Researcher: How does a small helical protein cover a long, greasy surface while satisfying the charged and polar groups along its edges? That is the problem at this site on the replicative DNA helicase of Frischella perrara.

The target sequence is: MSKSIHSTEVEQAIIGSILINNELIDNTVDLTDDDFYLTQHKIIFSAILNLVNNSKNADIITVLEALTDAQLKSCGGIAYIAELTKIPSTLNFQHYFSILRNYTKARKINTIINYSLKELSNLVFIDVNSSDQLDAKIETDLLNFITNFMKK

The starting minibinder is: SEEEVEKLREELNDLIDELIEQVKEIAEILGGEKREKIAEKIIKKLEKLKDFDPDEETLKILIPKYKELVKHVKKVIKKLKKRKKKR

Co-folded model of the target and the binder:
Amino acid sequence: MSKSIHSTEVEQAIIGSILINNELIDNTVDLTDDDFYLTQHKIIFSAILNLVNNSKNADIITVLEALTDAQLKSCGGIAYIAELTKIPSTLNFQHYFSILRNYTKARKINTIINYSLKELSNLVFIDVNSSDQLDAKIETDLLNFITNFMKK
Amino acid sequence: SEEEVEKLREELNDLIDELIEQVKEIAEILGGEKREKIAEKIIKKLEKLKDFDPDEETLKILIPKYKELVKHVKKVIKKLKKRKKKR
């Protein structure tokens, strides 16, 4: 499975809407950078959230001022941030937020499964004695399954 | 439909419960304090998955993954039981 559990378009719409109307953050339930899959969106949103939490206006200029040169390069610069503000319809904001939150739920569930699978490997193999040669088949089968399952 | 989503949620929760019992069984077969602590961590995380309220698209992705996982862990348990009997 190579499909990512996210929608770039939904993430863009959310960030763009908030840049146009910062009060939309107040219509969310604890929106954080973890709700964004794409690193550039995590960077931009974190700057927006920090500005708003400090009672400052978050717009293209203030976000650019808040980012380091490295962060700005990572997020696509002023051109990318400006494009985000051209997209949104704030009438659909709550619908987009619902979709975004569902993707966050799916990613969190997948992370817990992958973590549990790694710990299951630790559970099985922590004391397996190599002198029991029948266990080599079990180890190989489980490690192969874990590797393939985690690749997606 | 809401009725179909609720059936999928029940199916996922049943798979999670089966996986929890499988983790307990592995820890019992293999023993050891360190393994009991690892198993407890896994079980706590799996129980938290029941608190999520995923949508239909998420359920359709997760249910096949959980079925595959439960099936594979069942094979691991059978091999572990066979190993224990040979001792």

Modeller: Every structure and binding outcome here is computed, not measured. The binder's second and third helices, with the loop between them, supply most of the interface, lying against target residues such as Ile109, Ile113, Leu123 and Phe145. Each mutant alters only the binder and is compared with the incumbent, the best design so far.

Researcher: What comes of changing proline 54 to valine, in that loop?

Modeller: It ranks about level, so the starting design stays. Proline only grazes target Ile109, whereas valine rests against both Ile109 and Lys105, but the extra contact brings no clear benefit.

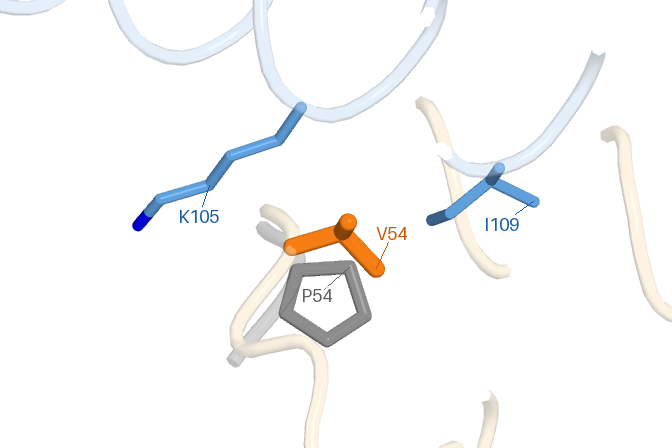
Proline 54 to valine, with the old side chain gray, the new one orange, and target Lys105 and Ile109 blue. Only one of the repeated predictions is pictured each time, with dashes for its possible hydrogen bonds; some don't hold up in repeat predictions, and the text doesn't count them.

Researcher: And threonine 58 to asparagine, in the third helix?

Modeller: Computed binding goes up sharply, making this the incumbent. Threonine touches target Ala106. Asparagine keeps that contact, reaches Tyr103 and hydrogen-bonds to the backbone of Asn102. Binder Glu57 also gains a hydrogen bond to target Tyr103, so the amide probably helps organize this polar edge.

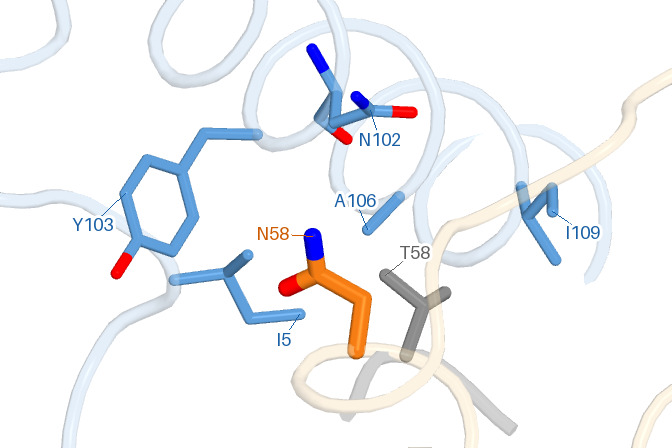
Threonine 58 to asparagine, beside target Asn102, Tyr103 and Ala106.

Researcher: What about proline 54 to valine together with tyrosine 66 to phenylalanine and leucine 69 to alanine, both in the third helix?

Modeller: That mutant ranks higher, and all three changes carry forward. Val54 again adds target Lys105. Phe66 stays on Ile109 and Ile113, giving up Phe149 and the hydroxyl's bond to Asn110, which binder Lys65 now bonds to instead. Ala69 retains Phe149 but leaves Leu117 and Phe145. Smaller side chains may let the helix settle better, though no single change can take the credit. Binder Asn58 loses its bond to the target backbone, so that bond appears dispensable.

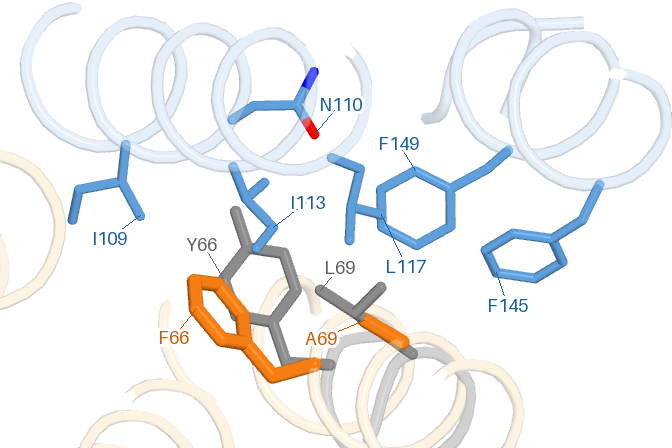
Tyrosine 66 to phenylalanine and leucine 69 to alanine, with target Ile109, Asn110, Ile113, Leu117, Phe145 and Phe149.

Researcher: How do aspartate 55 to serine, in the loop, and asparagine 58 to leucine fare?

Modeller: The pair is predicted to be harmful and is dropped. Ser55 preserves a backbone hydrogen bond to target Asn102 but stops packing against it. Leu58 touches Asn102 as well as Tyr103 and Ala106, yet binder Glu57 loses its hold on Tyr103. Disturbing that polar arrangement may be the cost, and either change could be responsible.

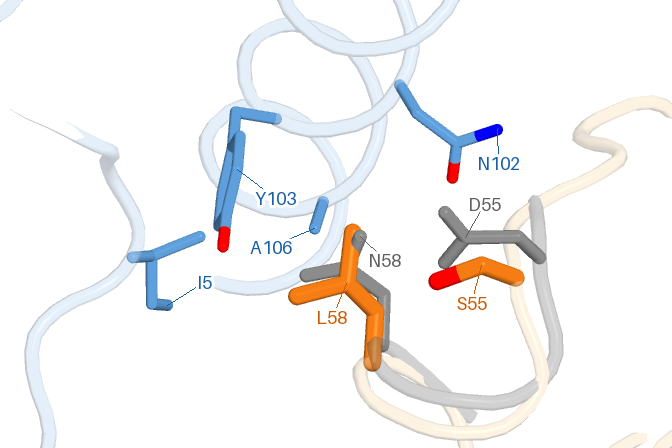
Asparagine 58 to leucine and aspartate 55 to serine, near target Asn102, Tyr103 and Ala106.

Researcher: Take leucine 49 to alanine, in the second helix, with lysine 79 to glutamine, in the third.

Modeller: This mutant is more likely to bind, by the model, and becomes the incumbent. Ala49 keeps target Ile112 and releases Ile109. Gln79 remains against Ile138, replacing lysine's salt bridge to Asp141 with a hydrogen bond. Elsewhere, binder Val54, Leu62 and Glu68 gain contacts while Lys65 loses some. That suggests a shift in fit, which cannot be assigned to either change alone.

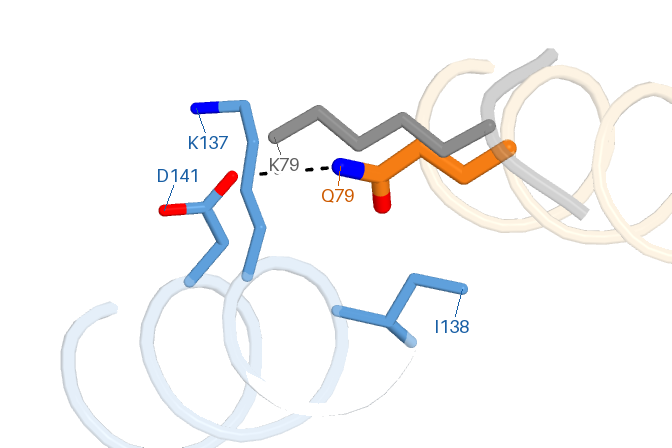
Lysine 79 to glutamine, alongside target Lys137, Ile138 and Asp141.

Researcher: What does alanine 69 to glutamate do?

Modeller: Computed binding goes down, so alanine stays. In the incumbent it nestles among target Ile113, Leu117 and Phe149, while glutamate touches only Leu117. A carboxylate is costly to strip of water, and these nonpolar neighbours probably offer nothing in return.

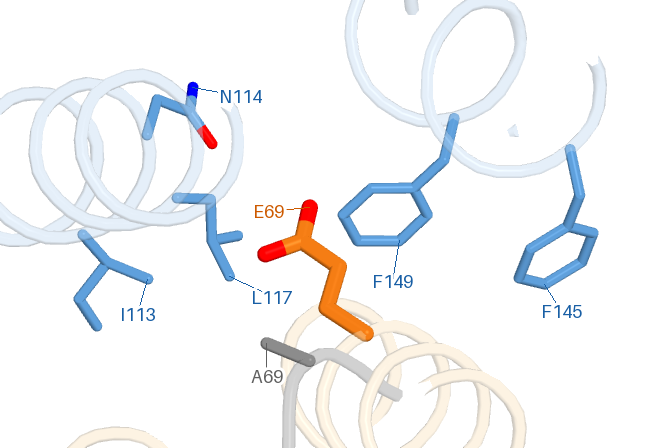
Alanine 69 to glutamate, amid target Ile113, Leu117, Phe145 and Phe149.

Researcher: And lysine 82 to glutamine, late in the third helix?

Modeller: It is predicted to be harmless, though no improvement, and the incumbent stands. Either side chain merely brushes target Leu134, so the charge seems to matter little here.

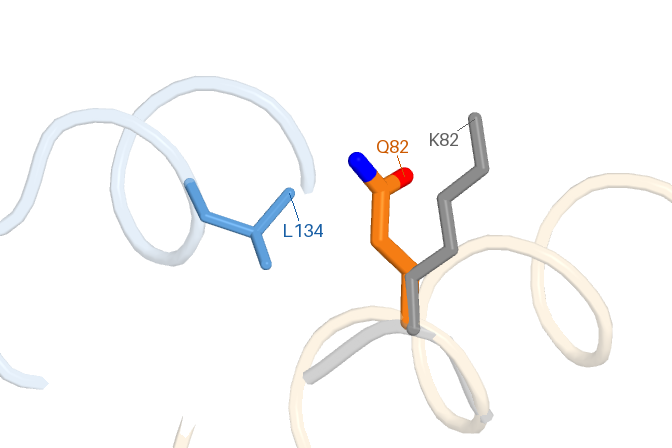
Lysine 82 to glutamine, near target Leu134.

Researcher: Back in the loop, what of phenylalanine 52 to tyrosine?

Modeller: It scores about the same and is not kept. Both rings lie against target Lys105, Lys108 and Ile109, and the added hydroxyl finds no hydrogen-bond partner on the target.

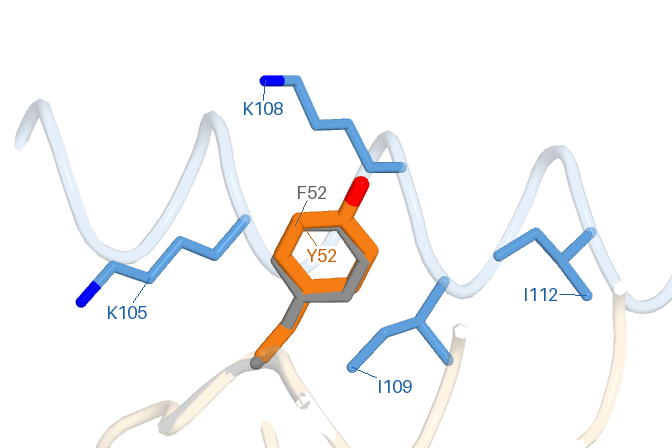
Phenylalanine 52 to tyrosine, with target Lys105, Lys108, Ile109 and Ile112.

Researcher: Consider a change in each helix: isoleucine 26 to tryptophan, leucine 46 to methionine and glutamine 79 to leucine.

Modeller: The combination scores below the incumbent and is set aside. Trp26 adds target Val124 to its Leu120 contact, and Met46 extends from Ser116 to Ile113 and Leu117. Leu79, however, cannot hydrogen-bond to Asp141 and hardly reaches Ile138. That loss, or crowding by the tryptophan, could explain the result, but the effects are entangled.

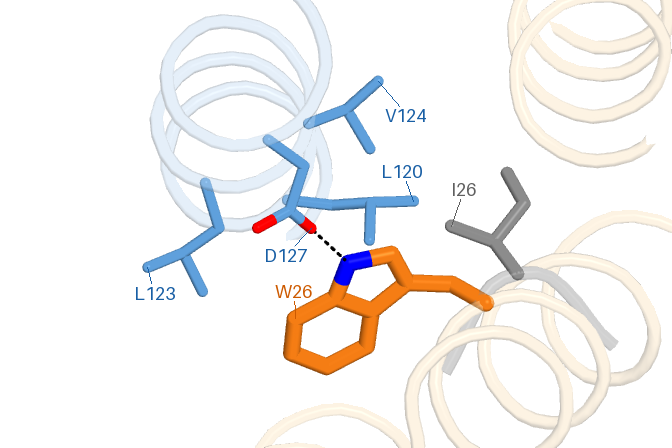
Isoleucine 26 to tryptophan, beside target Leu120, Leu123, Val124 and Asp127.

Researcher: What happens with phenylalanine 52 to valine?

Modeller: Computed binding holds roughly steady, and phenylalanine stays. Valine loses target Lys108 but still meets Lys105 and Ile109, while binder Ala49 picks up Ile109. An aromatic ring seems unnecessary here.

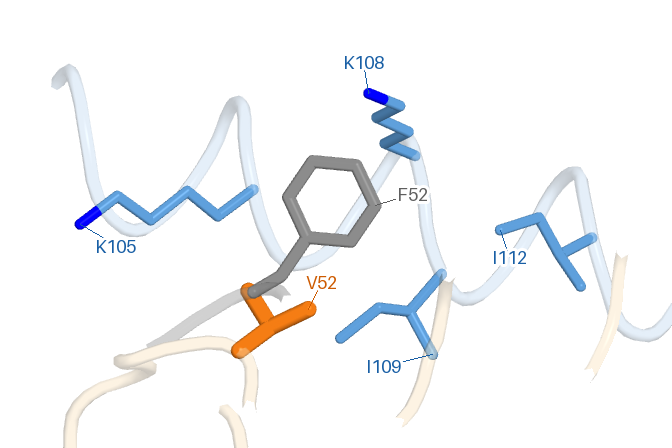
Phenylalanine 52 to valine, facing target Lys105, Lys108, Ile109 and Ile112.

Researcher: How about isoleucine 42 to valine, in the second helix, with phenylalanine 52 to tyrosine and phenylalanine 66 to asparagine?

Modeller: The model makes this mutant less likely to bind, so it is discarded. Val42 keeps target Ser116 and Glu119 but falls short of Leu120. Asn66 keeps Ile113 and loses Ile109, putting a polar amide on a greasy surface. Tyr52 preserves the ring's contacts and is neutral alone, so the thinner hydrophobic packing at 42, 66 or both is the likelier cause.

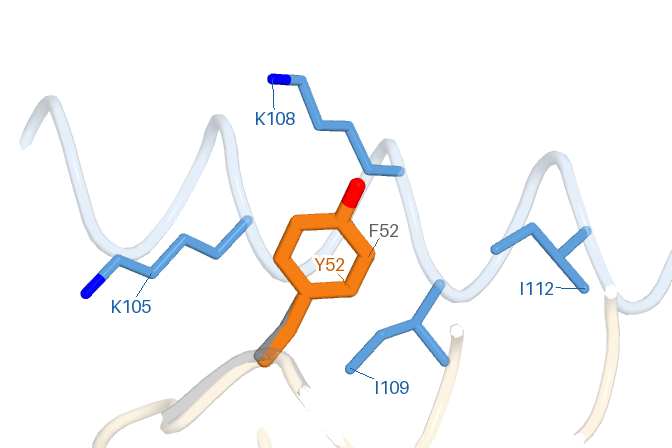
Phenylalanine 52 to tyrosine, shown against target Lys105, Lys108, Ile109 and Ile112.

Researcher: And lysine 75 to arginine, in the third helix?

Modeller: The ranking scarcely moves, and lysine remains. It only skims target Asp141, and arginine makes no lasting target contact. A nearby opposite charge does not guarantee a salt bridge.

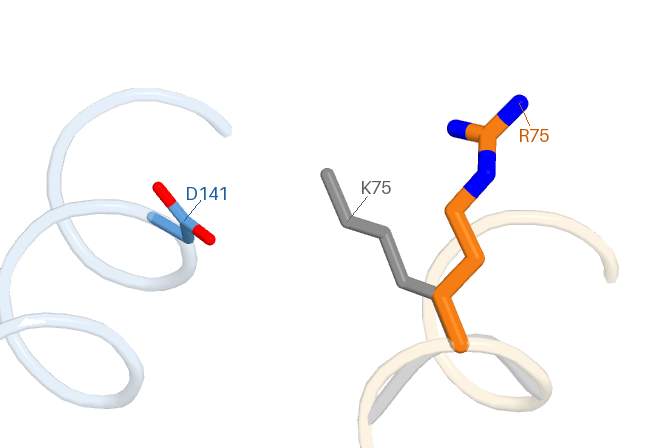
Lysine 75 to arginine, near target Asp141.

Researcher: Suppose phenylalanine 52 to tyrosine comes with histidine 72 to glutamate, in the third helix.

Modeller: That ranks alongside the incumbent without replacing it. Tyr52 repeats the ring's contacts, and Glu72 lies against target Phe145 as histidine does. Position 72 may be exposed enough for a charge to stay in water, unlike position 69.

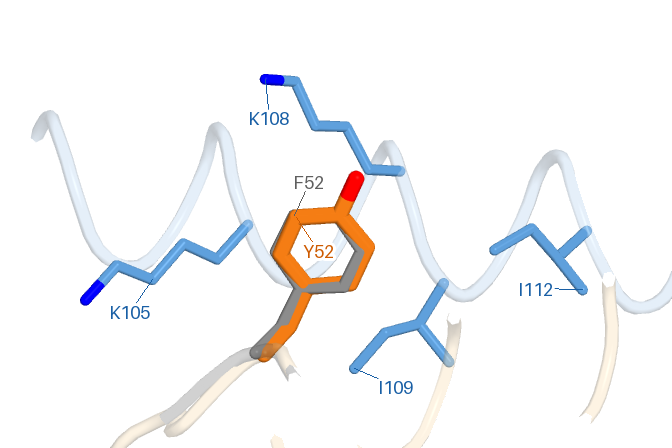
Phenylalanine 52 to tyrosine, next to target Lys105, Lys108, Ile109 and Ile112.

Researcher: What about lysine 34 to leucine and lysine 41 to glutamine, in the second helix, plus phenylalanine 52 to leucine?

Modeller: Predicted binding is essentially unchanged, and none is kept. Leu34 touches target Ile126 just as lysine does, and position 41 stays at the fringe of Tyr115. Leu52 gives up Lys108 while holding Lys105 and Ile109, much like valine.

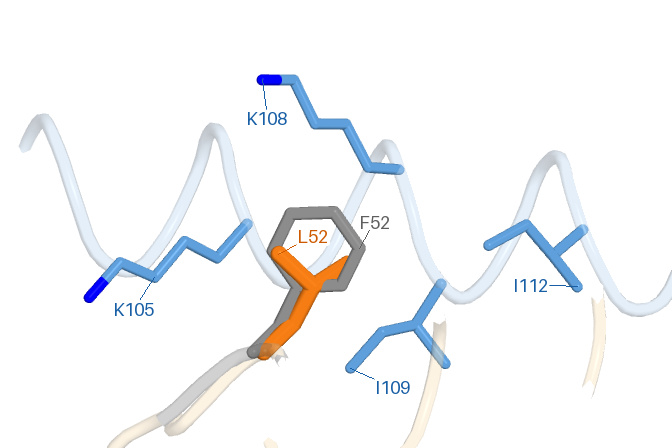
Phenylalanine 52 to leucine, with target Lys105, Lys108, Ile109 and Ile112.

Researcher: And leucine 46 to methionine with lysine 82 to arginine?

Modeller: They score about even with the incumbent, which stays. Met46 contacts only target Ser116 here, like leucine, and Arg82 remains marginal to Leu134. This hints that methionine is not the main liability when combined with Trp26 and Leu79.

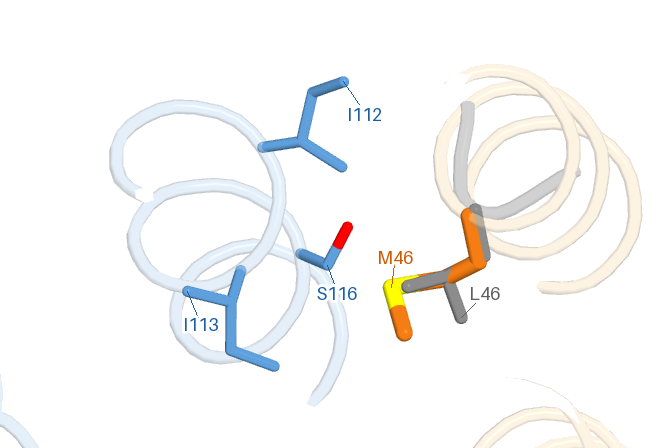
Leucine 46 to methionine, by target Ile112, Ile113 and Ser116.

Researcher: What follows from alanine 39 to proline, in the second helix, and alanine 69 to proline?

Modeller: The mutant ranks lower, and both alanines stay. Position 39 hardly touches target Leu123 either way, but nearby binder Arg35 loses its hydrogen bond to that residue's backbone and its salt bridge to Asp127. Pro69 keeps Leu117 while losing Ile113 and Phe149. Proline lacks the backbone NH that a helix relies on, so distortion of either helix is plausible.

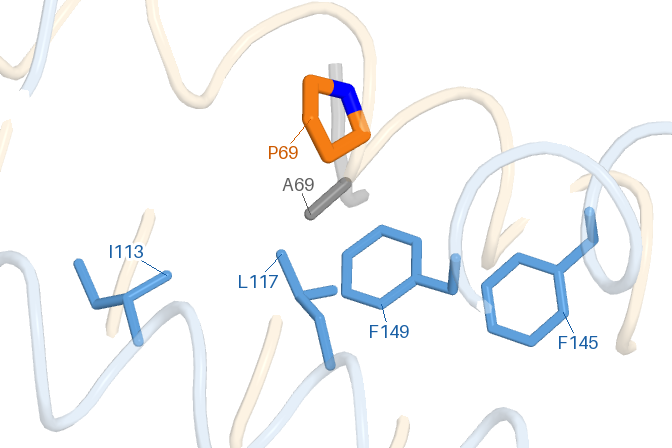
Alanine 69 to proline, among target Ile113, Leu117, Phe145 and Phe149.

Researcher: How do alanine 27 to tryptophan, in the first helix, and aspartate 53 to histidine, in the loop, compare?

Modeller: They are predicted to be harmless but no help, and are not adopted. Ala27 grazes target Leu123, while the much larger tryptophan finds no stable target contact. Position 53 only skirts Asn102 and Lys105 with either side chain.

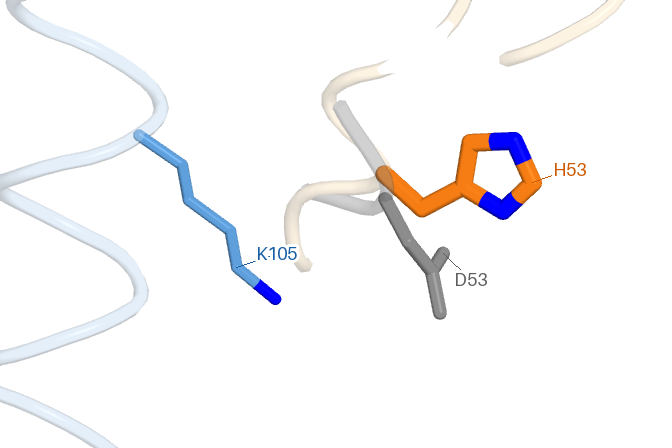
Aspartate 53 to histidine, near target Lys105.

Researcher: Which design comes out best overall?

Modeller: The one carrying Ala49, Val54, Asn58, Phe66, Ala69 and Gln79. It ranks far higher than the start and its interface is confidently predicted, though real binding is unknown.

Its sequence is: SEEEVEKLREELNDLIDELIEQVKEIAEILGGEKREKIAEKIIKKLEKAKDFDVDEENLKILIPKFKEAVKHVKKVIKQLKKRKKKR

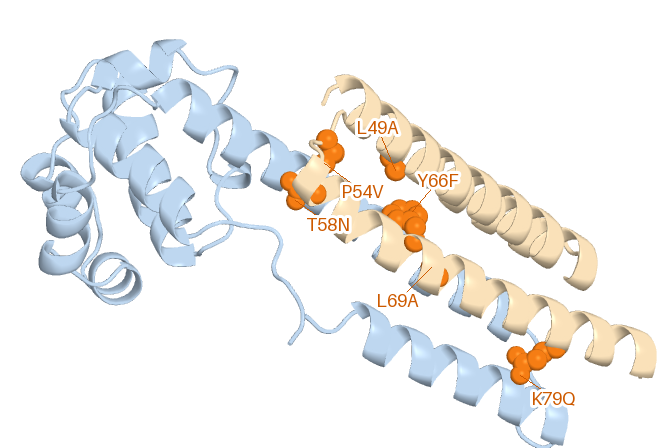
The final complex, with the target pale blue, the binder pale orange, and side chains that differ from the start as orange spheres.

Researcher: So what does this target want from a binder?

Modeller: The predictions favor a closely fitted hydrophobic middle with polar ends. Binder Ile42 covers target Leu120, Phe66 covers Ile109 and Ile113, and small alanines suit positions 49 and 69, although the support for most of these comes from combined changes.

At one end, the clearest single gain is binder Asn58, which sits with Glu57 against target Tyr103. Toward the other, binder Gln79 hydrogen-bonds to target Asp141, and Arg35 and Arg83, never varied themselves, pair with target aspartates. Binder position 52 accepts aromatic or branched nonpolar side chains, while fringe positions such as 75 and 82 offer little in the changes tried.

The predictions argue against a negative charge at 69, prolines within the contacting helices, thinning the packing at 42 and 66 together, and combinations that put leucine in place of the amides at 58 or 79.